An antibody Fv against a clostridial ubiquitin Mut7-C domain-containing protein

A lysine stands out on one strand of this binding site, offering a charged tip, a long hydrocarbon stem and backbone groups that can form hydrogen bonds. It belongs to a ubiquitin Mut7-C domain-containing protein from Clostridia, of which the sequence below may be a single domain. All structures and binding outcomes described here are computed, and none is measured.

Target sequence: MKIGVEVNDFFKRYGSRVGKFELEIEKNTDVLTLLQKLNIPADKVGFVIVNQKKVDNTYIFSDNDSVYITPFATGG

Starting antibody Fv: VH: QVQLVQSGAEVKKPGASVKVSCKASGYIDKFTFINWMRQAPGQGLEWMGWIKLANSKTTYADKFQGRVTFTLDTSISTAYMELSRLRSDDTAVYYCARGPYGTSEENFGKWGQGTLVTVSS VL: DVVMTQSPLSLPVTLGQPASISCRSSQSLVDSDGGALLHWYLQKPGQSPQLLIYLVSMRAWGVPDRFSGSGSGTDFTLKISRVEAEDVGVYYCMQQHDGKGTFGQGTKLEIK

Predicted structure:
């Protein structure tokens, strides 16, 4: 299934995949698995927003989900 | 730079329907949302709902449920809002906007110029 | 169902001075991890609204750093460190906690 992902550029500092892209994922993929695939350290994530609603790490993606990933703050 | 261009002003009688268009001037990612808002003269903003471009799924504010319909024509990058059974207190400027998330100009809440709809007998 | 209450509703400010606008929700906008889907918009005279701040504290593209947002739970604040003439307009907070949005009443900022 396919999802749209945007990862805040803040995560470049960890070697994460950042910016806006489409991603093919397996069914039953949860947020934590997505973060691992994108090389995003889970303890640095503030928001995972799916379809304009905040979700936690146990959320399981659906086809065509729109995902935004960001820290609570990007700096001073 | 993508802009949202809305259809022109409309004058309607009570009981009629109105359909406002919102066309993107360039590429819009299908995973984005188009939100619809309105603003009665001299009043604040009111959220009406959104439509997801990827699958046409909609969410409507409770106040408008049953009277509003959002649709898409992705072949011409256009979203539509149709409001039925108009009454005088539906007189407002209607806005479309992209969703608020992202760090690029393309990804944050870009609003259309507004469409004045006047409902008078 | 969430009601957003702004204060003040009218805010005259001397040019170059700070300004602060409060937005309070009728229910908590945070869950156990502390984040809130709370945004701020500015509608300049005769213009469409524009996004200033999203997710409580994130500045939108091109917004000067004299604008800052903060808050949690039910209490949120927009601050302008030094008001400029171009900041005149009506400021709205907006929540999307459950995917549905609600705007505050607006705060009209003007230079006195």
């Amino acid at each position: 299934m396919k999802i749209g992902v945007e990862v805040n550029d803040f995560f470049k500092r960890y070697g994460s995949r950042v910016g806006k892209f489409e991603l093919e994922i397996e069914k039953n993929t949860d947020v934590l698995t997505l973060l691992q695939k994108l090389n995003i350290p889970a303890d640095k994530v503030g928001f995972v927003i799916v379809n304009q609603k905040k979700v936690d790490n146990t959320y399981i993606f659906s086809d065509n989900d729109s995902v935004y990933i960001t820290p609570f703050a990007t700096g001073g | 730079q993508v802009q949202l261009v809305q259809s022109g002003a409309e004058v309607k009688k009570p009981g009629a329907s109105v359909k406002v268009s919102c066309k993107a001037s360039g590429y819009i990612d299908k995973f984005t949302f188009i939100n619809w808002m309105r603003q009665a003269p001299g009043q604040g903003l009111e959220w009406m709902g959104w439509i997801k471009l990827a699958n046409s799924k909609t969410t409507y504010a409770d106040k408008f449920q049953g009277r509003v319909t959002f649709t898409l024509d992705t072949s011409i990058s256009t979203a539509y809002m149709e409001l039925s059974r108009l009454r005088s207190d539906d007189t407002a400027v209607y806005y479309c906007a992209r969703g608020p998330y992202g760090t690029s100009e393309e990804n944050f809440g870009k609003w259309g110029q507004g469409t004045l709809v006047t409902v008078s007998s | 169902d969430v009601v957003m209450t702004q204060s003040p509703l009218s805010l005259p400010v001397t040019l170059g001075q700070p300004a602060s606008i409060s937005c309070r929700s009728s229910q908590s906008l945070v869950d156990s991890d502390g984040g809130a889907l709370l945004h701020w918009y500015l509608q300049k005279p005769g213009q469409s609204p524009q996004l200033l701040i999203y997710l409580v504290s994130m500045r939108a593209w091109g917004v000067p750093d004299r604008f800052s947002g903060s808050g949690s739970g039910t209490d949120f604040t927009l601050k302008i460190s030094r008001v400029e003439a171009e900041d005149v307009g009506v400021y709205y907070c907006m929540q999307q906690h459950d995917g549905k949005g609600t705007f505050g009443q607006g705060t009209k900022l003007e230079i006195k």

Numbering runs sequentially along each chain, without an antibody scheme. Binder residues are marked heavy or light, and all others belong to the target. Each mutant is made from the incumbent, the best design so far, and compared with it.

What does heavy F31N/F33S/N107W do to modelled target engagement? In CDR-H1, heavy Phe31 lies against Ile3, Gly4, Glu22 and Asn64, and heavy Phe33 against Asn51, Gln52 and Ser66. In CDR-H3, heavy Asn107 hydrogen-bonds to Glu6 and Lys20. Predicted engagement is far weaker. No reliable bound structure emerges, so the loss of aromatic packing is only a plausible cause.

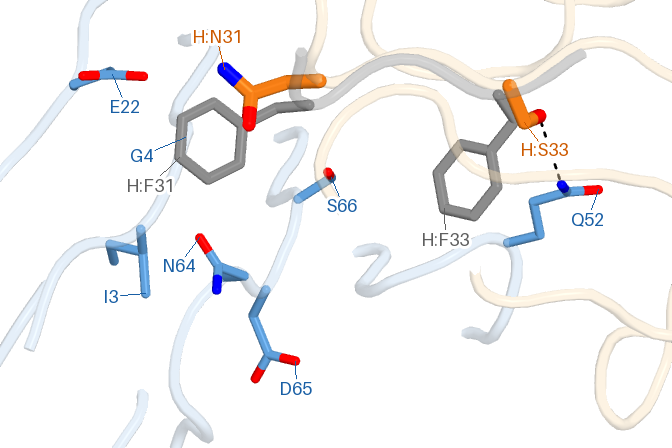
Heavy F31N/F33S is shown with old side chains in gray, new ones in orange, and target Ile3, Gly4, Glu22, Gln52, Asn64 and Ser66 in blue. Here and below, any dashes link polar atoms that lie close in one sampled model; the text counts only contacts that most of the models share.

Is heavy F31Y/K52R with light D33L an upgrade? Heavy Phe31 covers the patch around Gly4, heavy Lys52 in CDR-H2 hydrogen-bonds to Asn51, Ser66 and the Asn64 backbone, and light Asp33 in CDR-L1 forms a salt bridge with Lys54. Yes, it is a predicted upgrade, and this mutant becomes the incumbent. Heavy Tyr31 keeps the ring packing and adds a hydrogen bond to Glu22, while heavy Arg52 holds the Asn64 backbone. Light Leu33 rests against Lys54 and Asp56, and light Leu29 and Gly35 gain backbone hydrogen bonds with Lys54. The added hydroxyl and a better-seated light loop may both contribute.

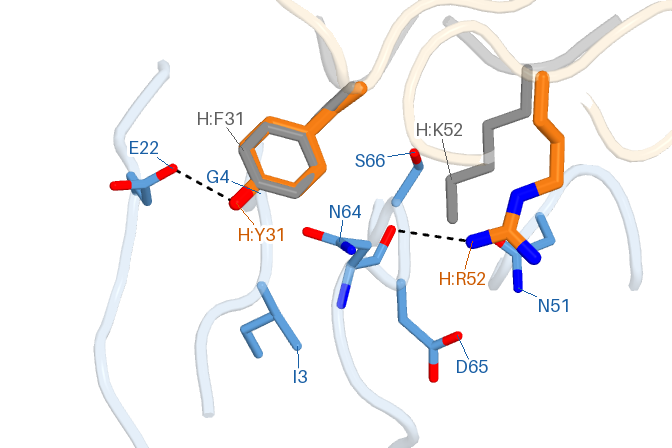
Heavy F31Y/K52R is shown with target Ile3, Gly4, Glu22, Asn51, Asn64 and Ser66.

Is heavy A54V with light H97D expected to improve binding, or is it a liability? Heavy Ala54 in CDR-H2 only grazes Asn64, and light His97 in CDR-L3 hardly reaches Lys54. It improves predicted binding, and both changes pass into the new incumbent. Heavy Val54 settles against Asn64, and light Asp97 forms a salt bridge with Lys54. Elsewhere, heavy Lys30 pairs with Glu22. Filling a small gap and complementing the target lysine's charge are both reasonable explanations.

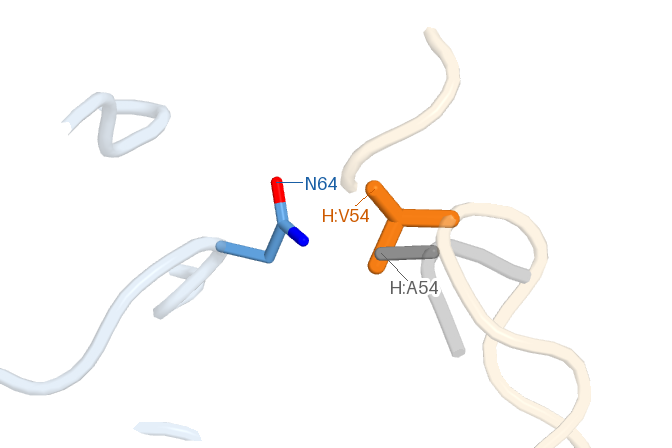
Heavy A54V is shown beside target Asn64.

Is modelled binding impaired by heavy W50P/N107L with light L33Y? Heavy Trp50 in CDR-H2 brushes Gln52, heavy Asn107 now only skims Glu6 and Lys20, and light Leu33 lies along Lys54, Val55 and Asp56. Yes, predicted binding is severely impaired. Light Tyr33 retains only Asp56, and the new heavy residues remain marginal. Lost packing may be to blame, and proline could also distort the heavy backbone.

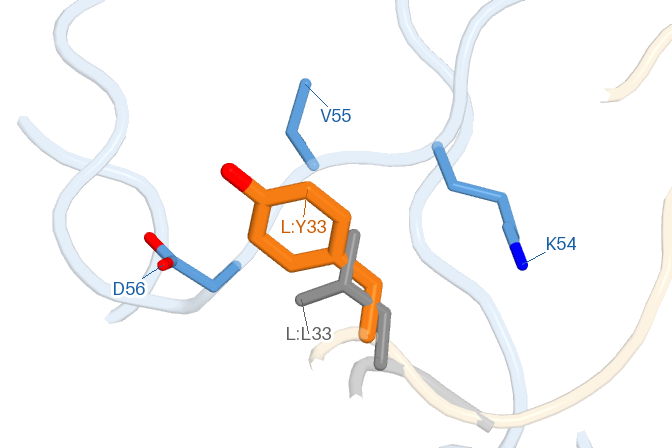
Light L33Y is shown with target Lys54, Val55 and Asp56.

Does heavy V54I with light G34R leave predicted binding better or worse than the incumbent's? Heavy Val54 sits against Asn64, and light Gly34 in CDR-L1 lightly touches Lys54 and Phe72. Worse, by prediction. Heavy Ile54 still meets Asn64, but light Arg34 finds little beyond faint contact with Gly46 and Phe47. Light Asp31 loses its salt bridge to Lys54, and light Met58 leaves Ala73 and Thr74. A bulky positive residue in place of glycine may shift the light chain's footing.

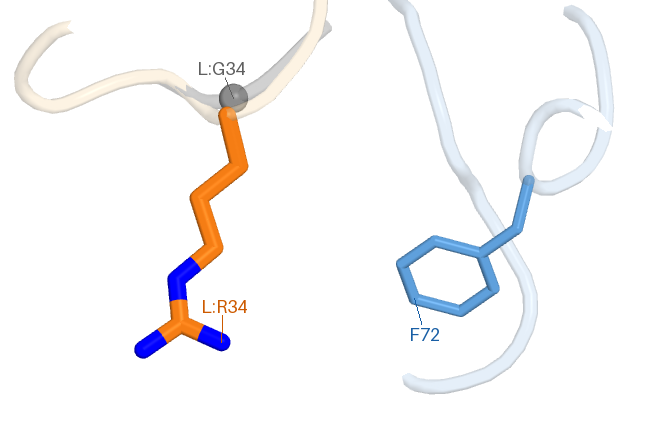
Light G34R is shown near target Phe72.

Is predicted binding up, down or flat after heavy Y31H/W50S with light L33Y? Heavy Tyr31 covers Ile3, Gly4, Glu22, Asn64 and Ser66, heavy Trp50 grazes Gln52, and light Leu33 spans Lys54 to Asp56. Computed binding is sharply down. Heavy His31 adds hydrogen bonds to Ser66 and the Gly4 backbone but loses Ile3, while light Tyr33 only brushes Gly46 and Phe72. The extra polar contacts apparently cannot make up for the lost packing.

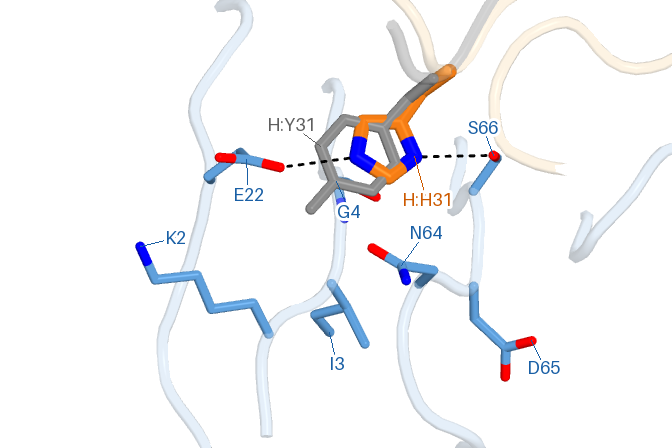
Heavy Y31H is shown with target Ile3, Gly4, Glu22, Asn64 and Ser66.

How does computed engagement respond to heavy G102K/N107V? Both positions are in CDR-H3, where heavy Gly102 is just within reach of Glu6 and Tyr68, and heavy Asn107 of Glu6 and Lys20. Engagement is expected to weaken. Heavy Lys102 forms no salt bridge with Glu6, and heavy Val107 has no lasting contact, although heavy Thr103 gains packing against Glu6 and Lys20. The contacts do not clearly explain the decline.

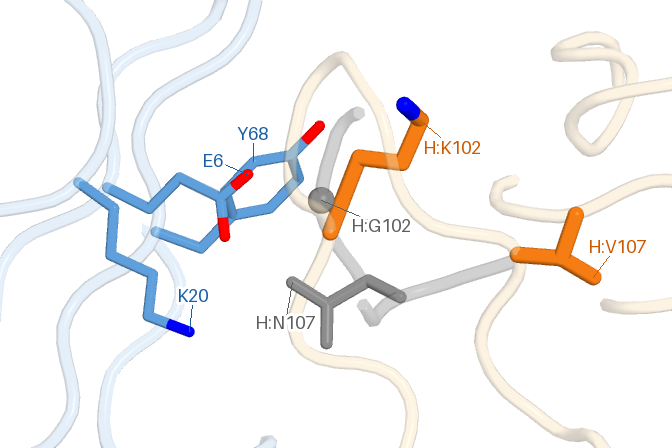
Heavy G102K/N107V is shown with target Glu6, Lys20 and Tyr68.

Is heavy N107K with light M58Y an upgrade over the incumbent? Heavy Asn107 skims Glu6 and Lys20, and light Met58 in CDR-L2 rests on Ala73 and Thr74. No, it is a predicted downgrade. Light Tyr58 hydrogen-bonds to Thr70 and the backbone of Pro71 and Phe72, yet light Tyr54 loses its hydrogen bond to Tyr68, and heavy Lys107 finds no stable partner. That lost bond, or a positive charge brought near Lys20, may outweigh the gains.

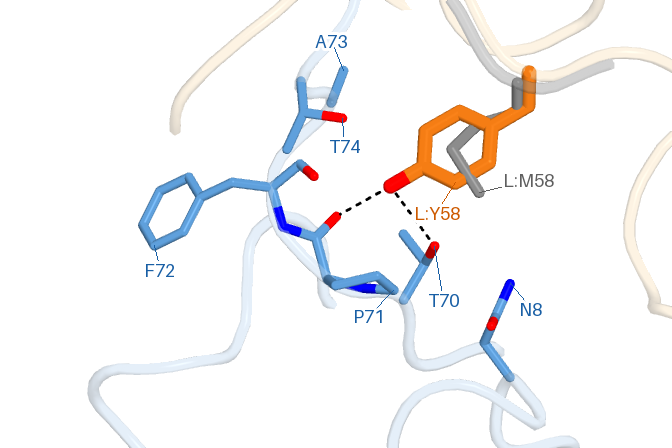
Light M58Y is shown with target Thr70, Pro71, Phe72, Ala73 and Thr74.

Is heavy F33Q with light L37Q an improvement or a liability? Heavy Phe33 leans on Asn51 and Gln52, and light Leu37 in CDR-L1 nestles against Phe47, Ile49 and Lys54. It is a serious liability for modelled binding. Heavy Gln33 keeps only Gln52. Light Gln37 keeps Ile49 and bonds to the Gln52 backbone but gives up Phe47 and Lys54, and light Leu55 loses Ile49. A polar amide probably makes a poor cover for this hydrophobic patch.

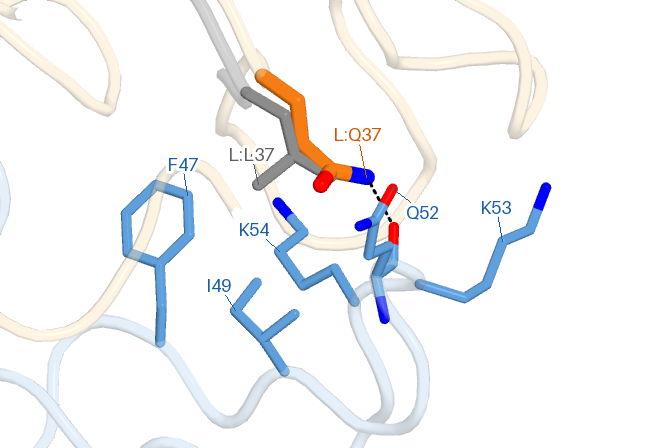
Light L37Q is shown with target Phe47, Ile49, Gln52, Lys53 and Lys54.

Does light D31R/G35R impair computed binding? In CDR-L1, light Asp31 forms a salt bridge with Lys54, and light Gly35 makes a backbone hydrogen bond with the same residue. Yes, predicted binding suffers greatly. Light Arg35 keeps the backbone bond and reaches Phe47, but light Arg31 holds nothing consistently. Removing an acid and adding positive charges around a target lysine is the likely problem.

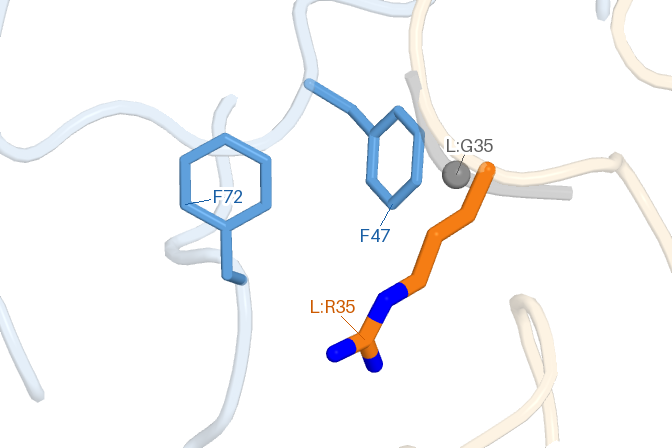
Light G35R is shown with target Phe47 and Phe72.

Does heavy Y31N/F33Q leave modelled binding better or worse? Heavy Tyr31 lies over Ile3 and Gly4 and bonds to Glu22 and Ser66, while heavy Phe33 meets Asn51 and Gln52. Far worse, by prediction. The mutant cannot be placed on the target with confidence, so its contacts are unknown. Taking both rings from CDR-H1 presumably removes too much packing surface.

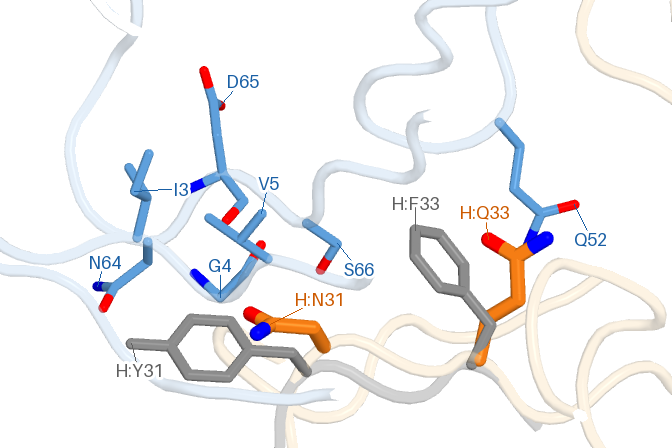
Heavy Y31N/F33Q is laid onto the earlier design's pose, with target Ile3, Gly4, Gln52, Asn64 and Ser66.

Up, down or flat: where does computed binding go after heavy Y31W/R52K with light L33D? Heavy Tyr31 occupies the Gly4 patch, heavy Arg52 bonds to Asn51, Ser66 and the Asn64 backbone, and light Leu33 covers Lys54 to Asp56. Predicted binding goes down. Heavy Trp31 packs broadly and still bonds to Glu22, and heavy Lys52 keeps the arginine's partners. Light Asp33, however, only grazes Asp56 and Phe72, and light Tyr54 and Leu55 both leave Tyr68. The cost seems to fall mostly on light-chain contacts, though any of the changes could cause it.

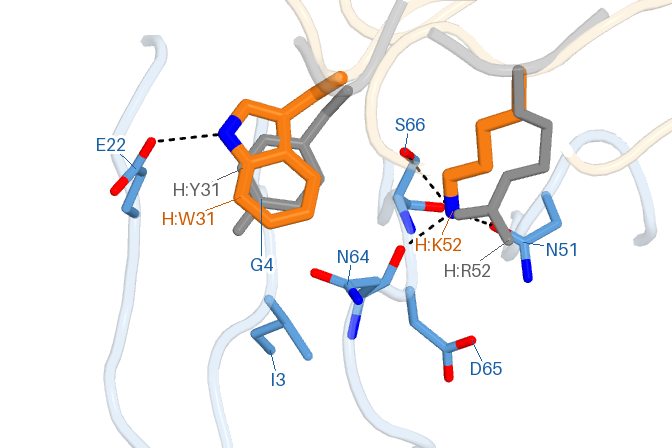
Heavy Y31W/R52K is shown with target Ile3, Gly4, Glu22, Asn51, Asn64 and Ser66.

What is the expected consequence of light L33I/G34V for engagement? Light Leu33 lies along Lys54, Val55 and Asp56, and light Gly34 brushes Lys54 and Phe72. Engagement is predicted to be much weaker. Light Val34 presses against Gly46, Phe47 and Phe72, but light Ile33 is left with a glancing contact to Phe72. The light Asp31 salt bridge and the light Met58 packing disappear. Adjacent beta-branched residues may force the loop into a less suitable shape.

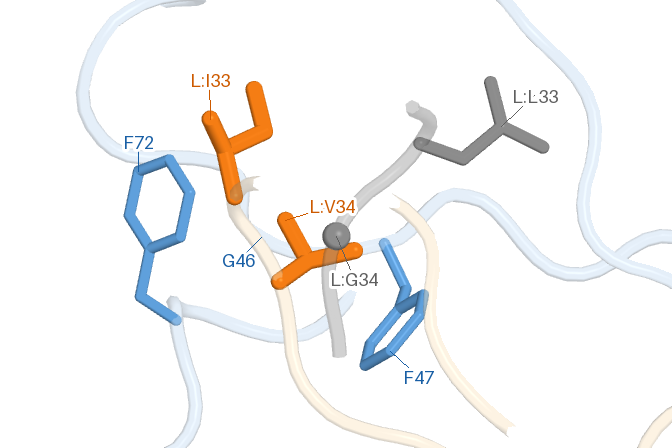
Light L33I/G34V is shown with the old binder laid onto the new pose, beside target Gly46, Phe47 and Phe72.

Would heavy Y101F with light L33D be an upgrade? Heavy Tyr101 in CDR-H3 fits against Ile49, Gln52 and Tyr68, and light Leu33 against Lys54 to Asp56. No, it is a large computed downgrade. Heavy Phe101 loses Gln52, light Asp33 merely skims Phe72, and light Met58 loses Thr74. The drop exceeds that of the previous mutant carrying light L33D, which suggests, without proving, that the tyrosine hydroxyl matters.

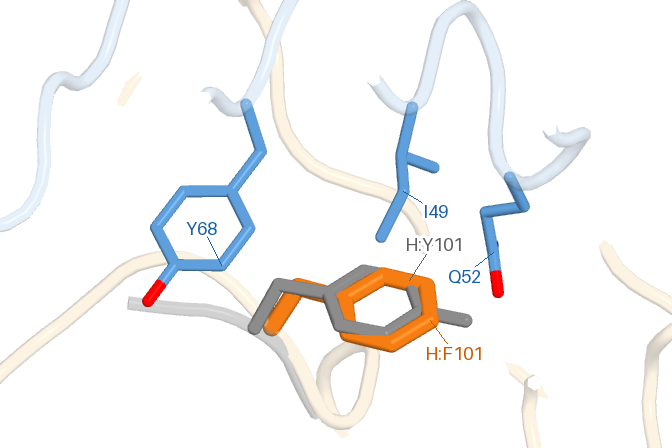
Heavy Y101F is shown with target Ile49, Gln52 and Tyr68.

Does heavy Y31F with light L33D help modelled binding, or is it a liability? Heavy Tyr31 hydrogen-bonds to Glu22, and light Leu33 covers Lys54 to Asp56. It is a predicted liability. Heavy Phe31 preserves the packing but cannot make that hydrogen bond, and heavy Lys30 also parts from Glu22. Light Asp33 has no persistent contact, and light Gly35 and Leu37 both lose Lys54. Together these reversions support the value of the tyrosine and leucine, without separating their shares.

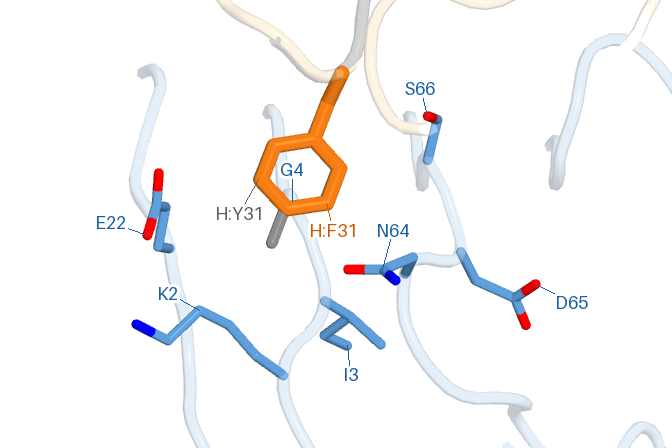
Heavy Y31F is shown with target Ile3, Gly4, Glu22, Asn64 and Ser66.

Is predicted binding impaired by light L33F/L37Q? Light Leu33 contacts Lys54, Val55 and Asp56, and light Leu37 contacts Phe47, Ile49 and Lys54. Yes, modelled binding is badly impaired. Light Phe33 reaches only Asp56. Light Gln37 retains Ile49 and Lys54 and bonds to the Gln52 backbone, but again loses Phe47. The ring probably has an unsuitable shape for one site, and the amide too much polarity for the other.

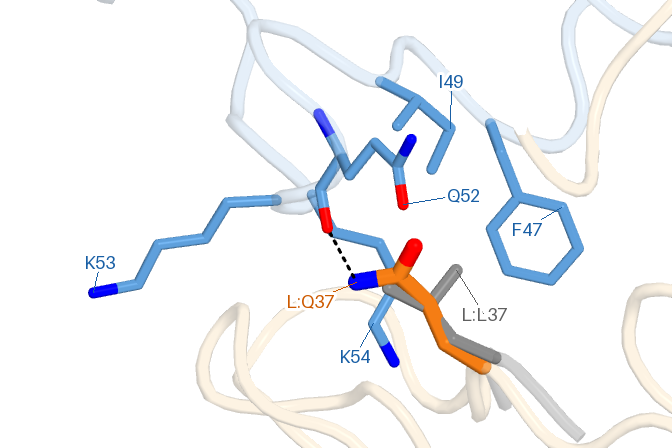
Light L37Q is shown among target Phe47, Ile49, Gln52, Lys53 and Lys54.

Does heavy F33T/T103Q with light Y54W leave computed binding better or worse than the incumbent's? Heavy Phe33 meets Asn51 and Gln52, heavy Thr103 in CDR-H3 makes a backbone hydrogen bond with Glu6, and light Tyr54 in the framework rests on Tyr68 and bonds to it. Neither: predicted binding is about equal, and the incumbent stays. Heavy Thr33 keeps Gln52, light Trp54 keeps the Tyr68 packing without the bond, and heavy Gln103 makes only faint contacts. New packing of heavy Arg52 against Asn51 may compensate, or the lost contacts may be dispensable.

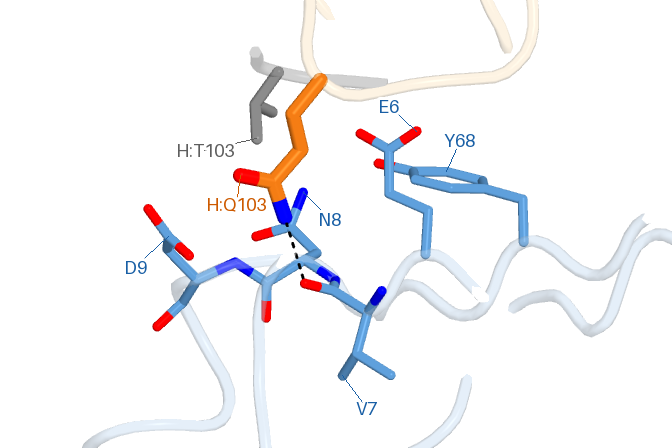
Heavy T103Q is shown with target Glu6, Val7, Asn8, Asp9 and Tyr68.

Is modelled binding up, down or flat after heavy Y31R with light L37D? Heavy Tyr31 covers the patch around Gly4 and Glu22, and light Leu37 sits against Phe47, Ile49 and Lys54. Predicted binding is steeply down. With no trustworthy structure of the complex, the reason is uncertain, but charged groups are generally costly to bury where a ring and a leucine provide packing.

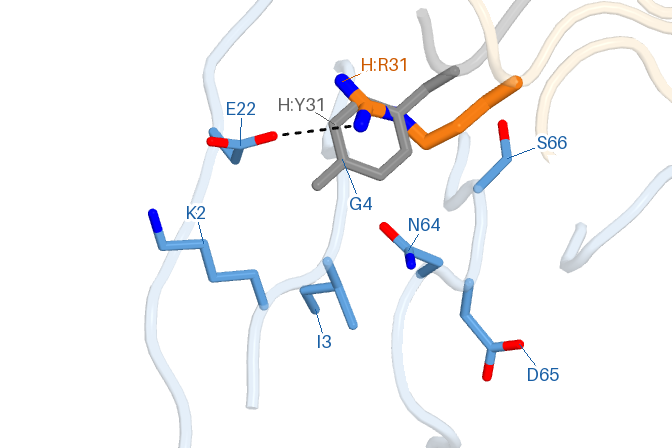
Heavy Y31R is shown with target Lys2, Ile3, Gly4, Glu22, Asn64 and Ser66.

The best design overall carries heavy F31Y/K52R/A54V and light D33L/H97D. It is predicted to bind far better than the starting Fv, and its interface is modelled with confidence.

Final sequence: VH: QVQLVQSGAEVKKPGASVKVSCKASGYIDKYTFINWMRQAPGQGLEWMGWIRLVNSKTTYADKFQGRVTFTLDTSISTAYMELSRLRSDDTAVYYCARGPYGTSEENFGKWGQGTLVTVSS VL: DVVMTQSPLSLPVTLGQPASISCRSSQSLVDSLGGALLHWYLQKPGQSPQLLIYLVSMRAWGVPDRFSGSGSGTDFTLKISRVEAEDVGVYYCMQQDDGKGTFGQGTKLEIK

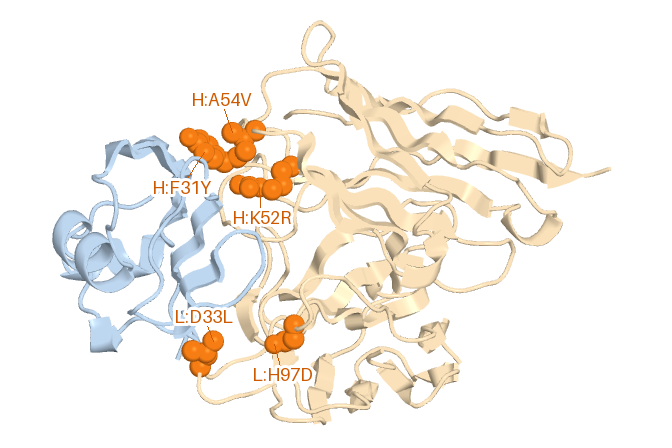
The whole final complex is shown with the target in pale blue, the binder in pale orange, and side chains that differ from the start as orange spheres.

The predictions favor a binder that uses every part of Lys54. Acids at light 31 and 97 meet its charge, leucines at light 33 and 37 lie against it, and light Leu29 and Gly35 supply backbone hydrogen bonds. The neighboring surface of Phe47, Ile49 and Tyr68 favors leucines and aromatic rings, provided by light Leu37, light Leu55, light Tyr54 and heavy Tyr101. On the Gly4 patch, the favored residue is tyrosine at heavy 31, which combines a ring with a hydrogen bond to Glu22. A hydrogen-bond donor at heavy 52 and a compact valine at heavy 54 support it around Asn64.

Because every mutant combines changes, these single-position preferences remain inferences. Heavy 33, heavy 103 and light 54 appear to allow some variation. The predictions argue against replacing heavy Asn107 or light Gly34, putting aromatic, beta-branched or acidic residues at light 33, and adding positive charge to CDR-L1 near Lys54. They most consistently disfavor designs with a small polar or charged residue at heavy 31, or a polar one at light 37.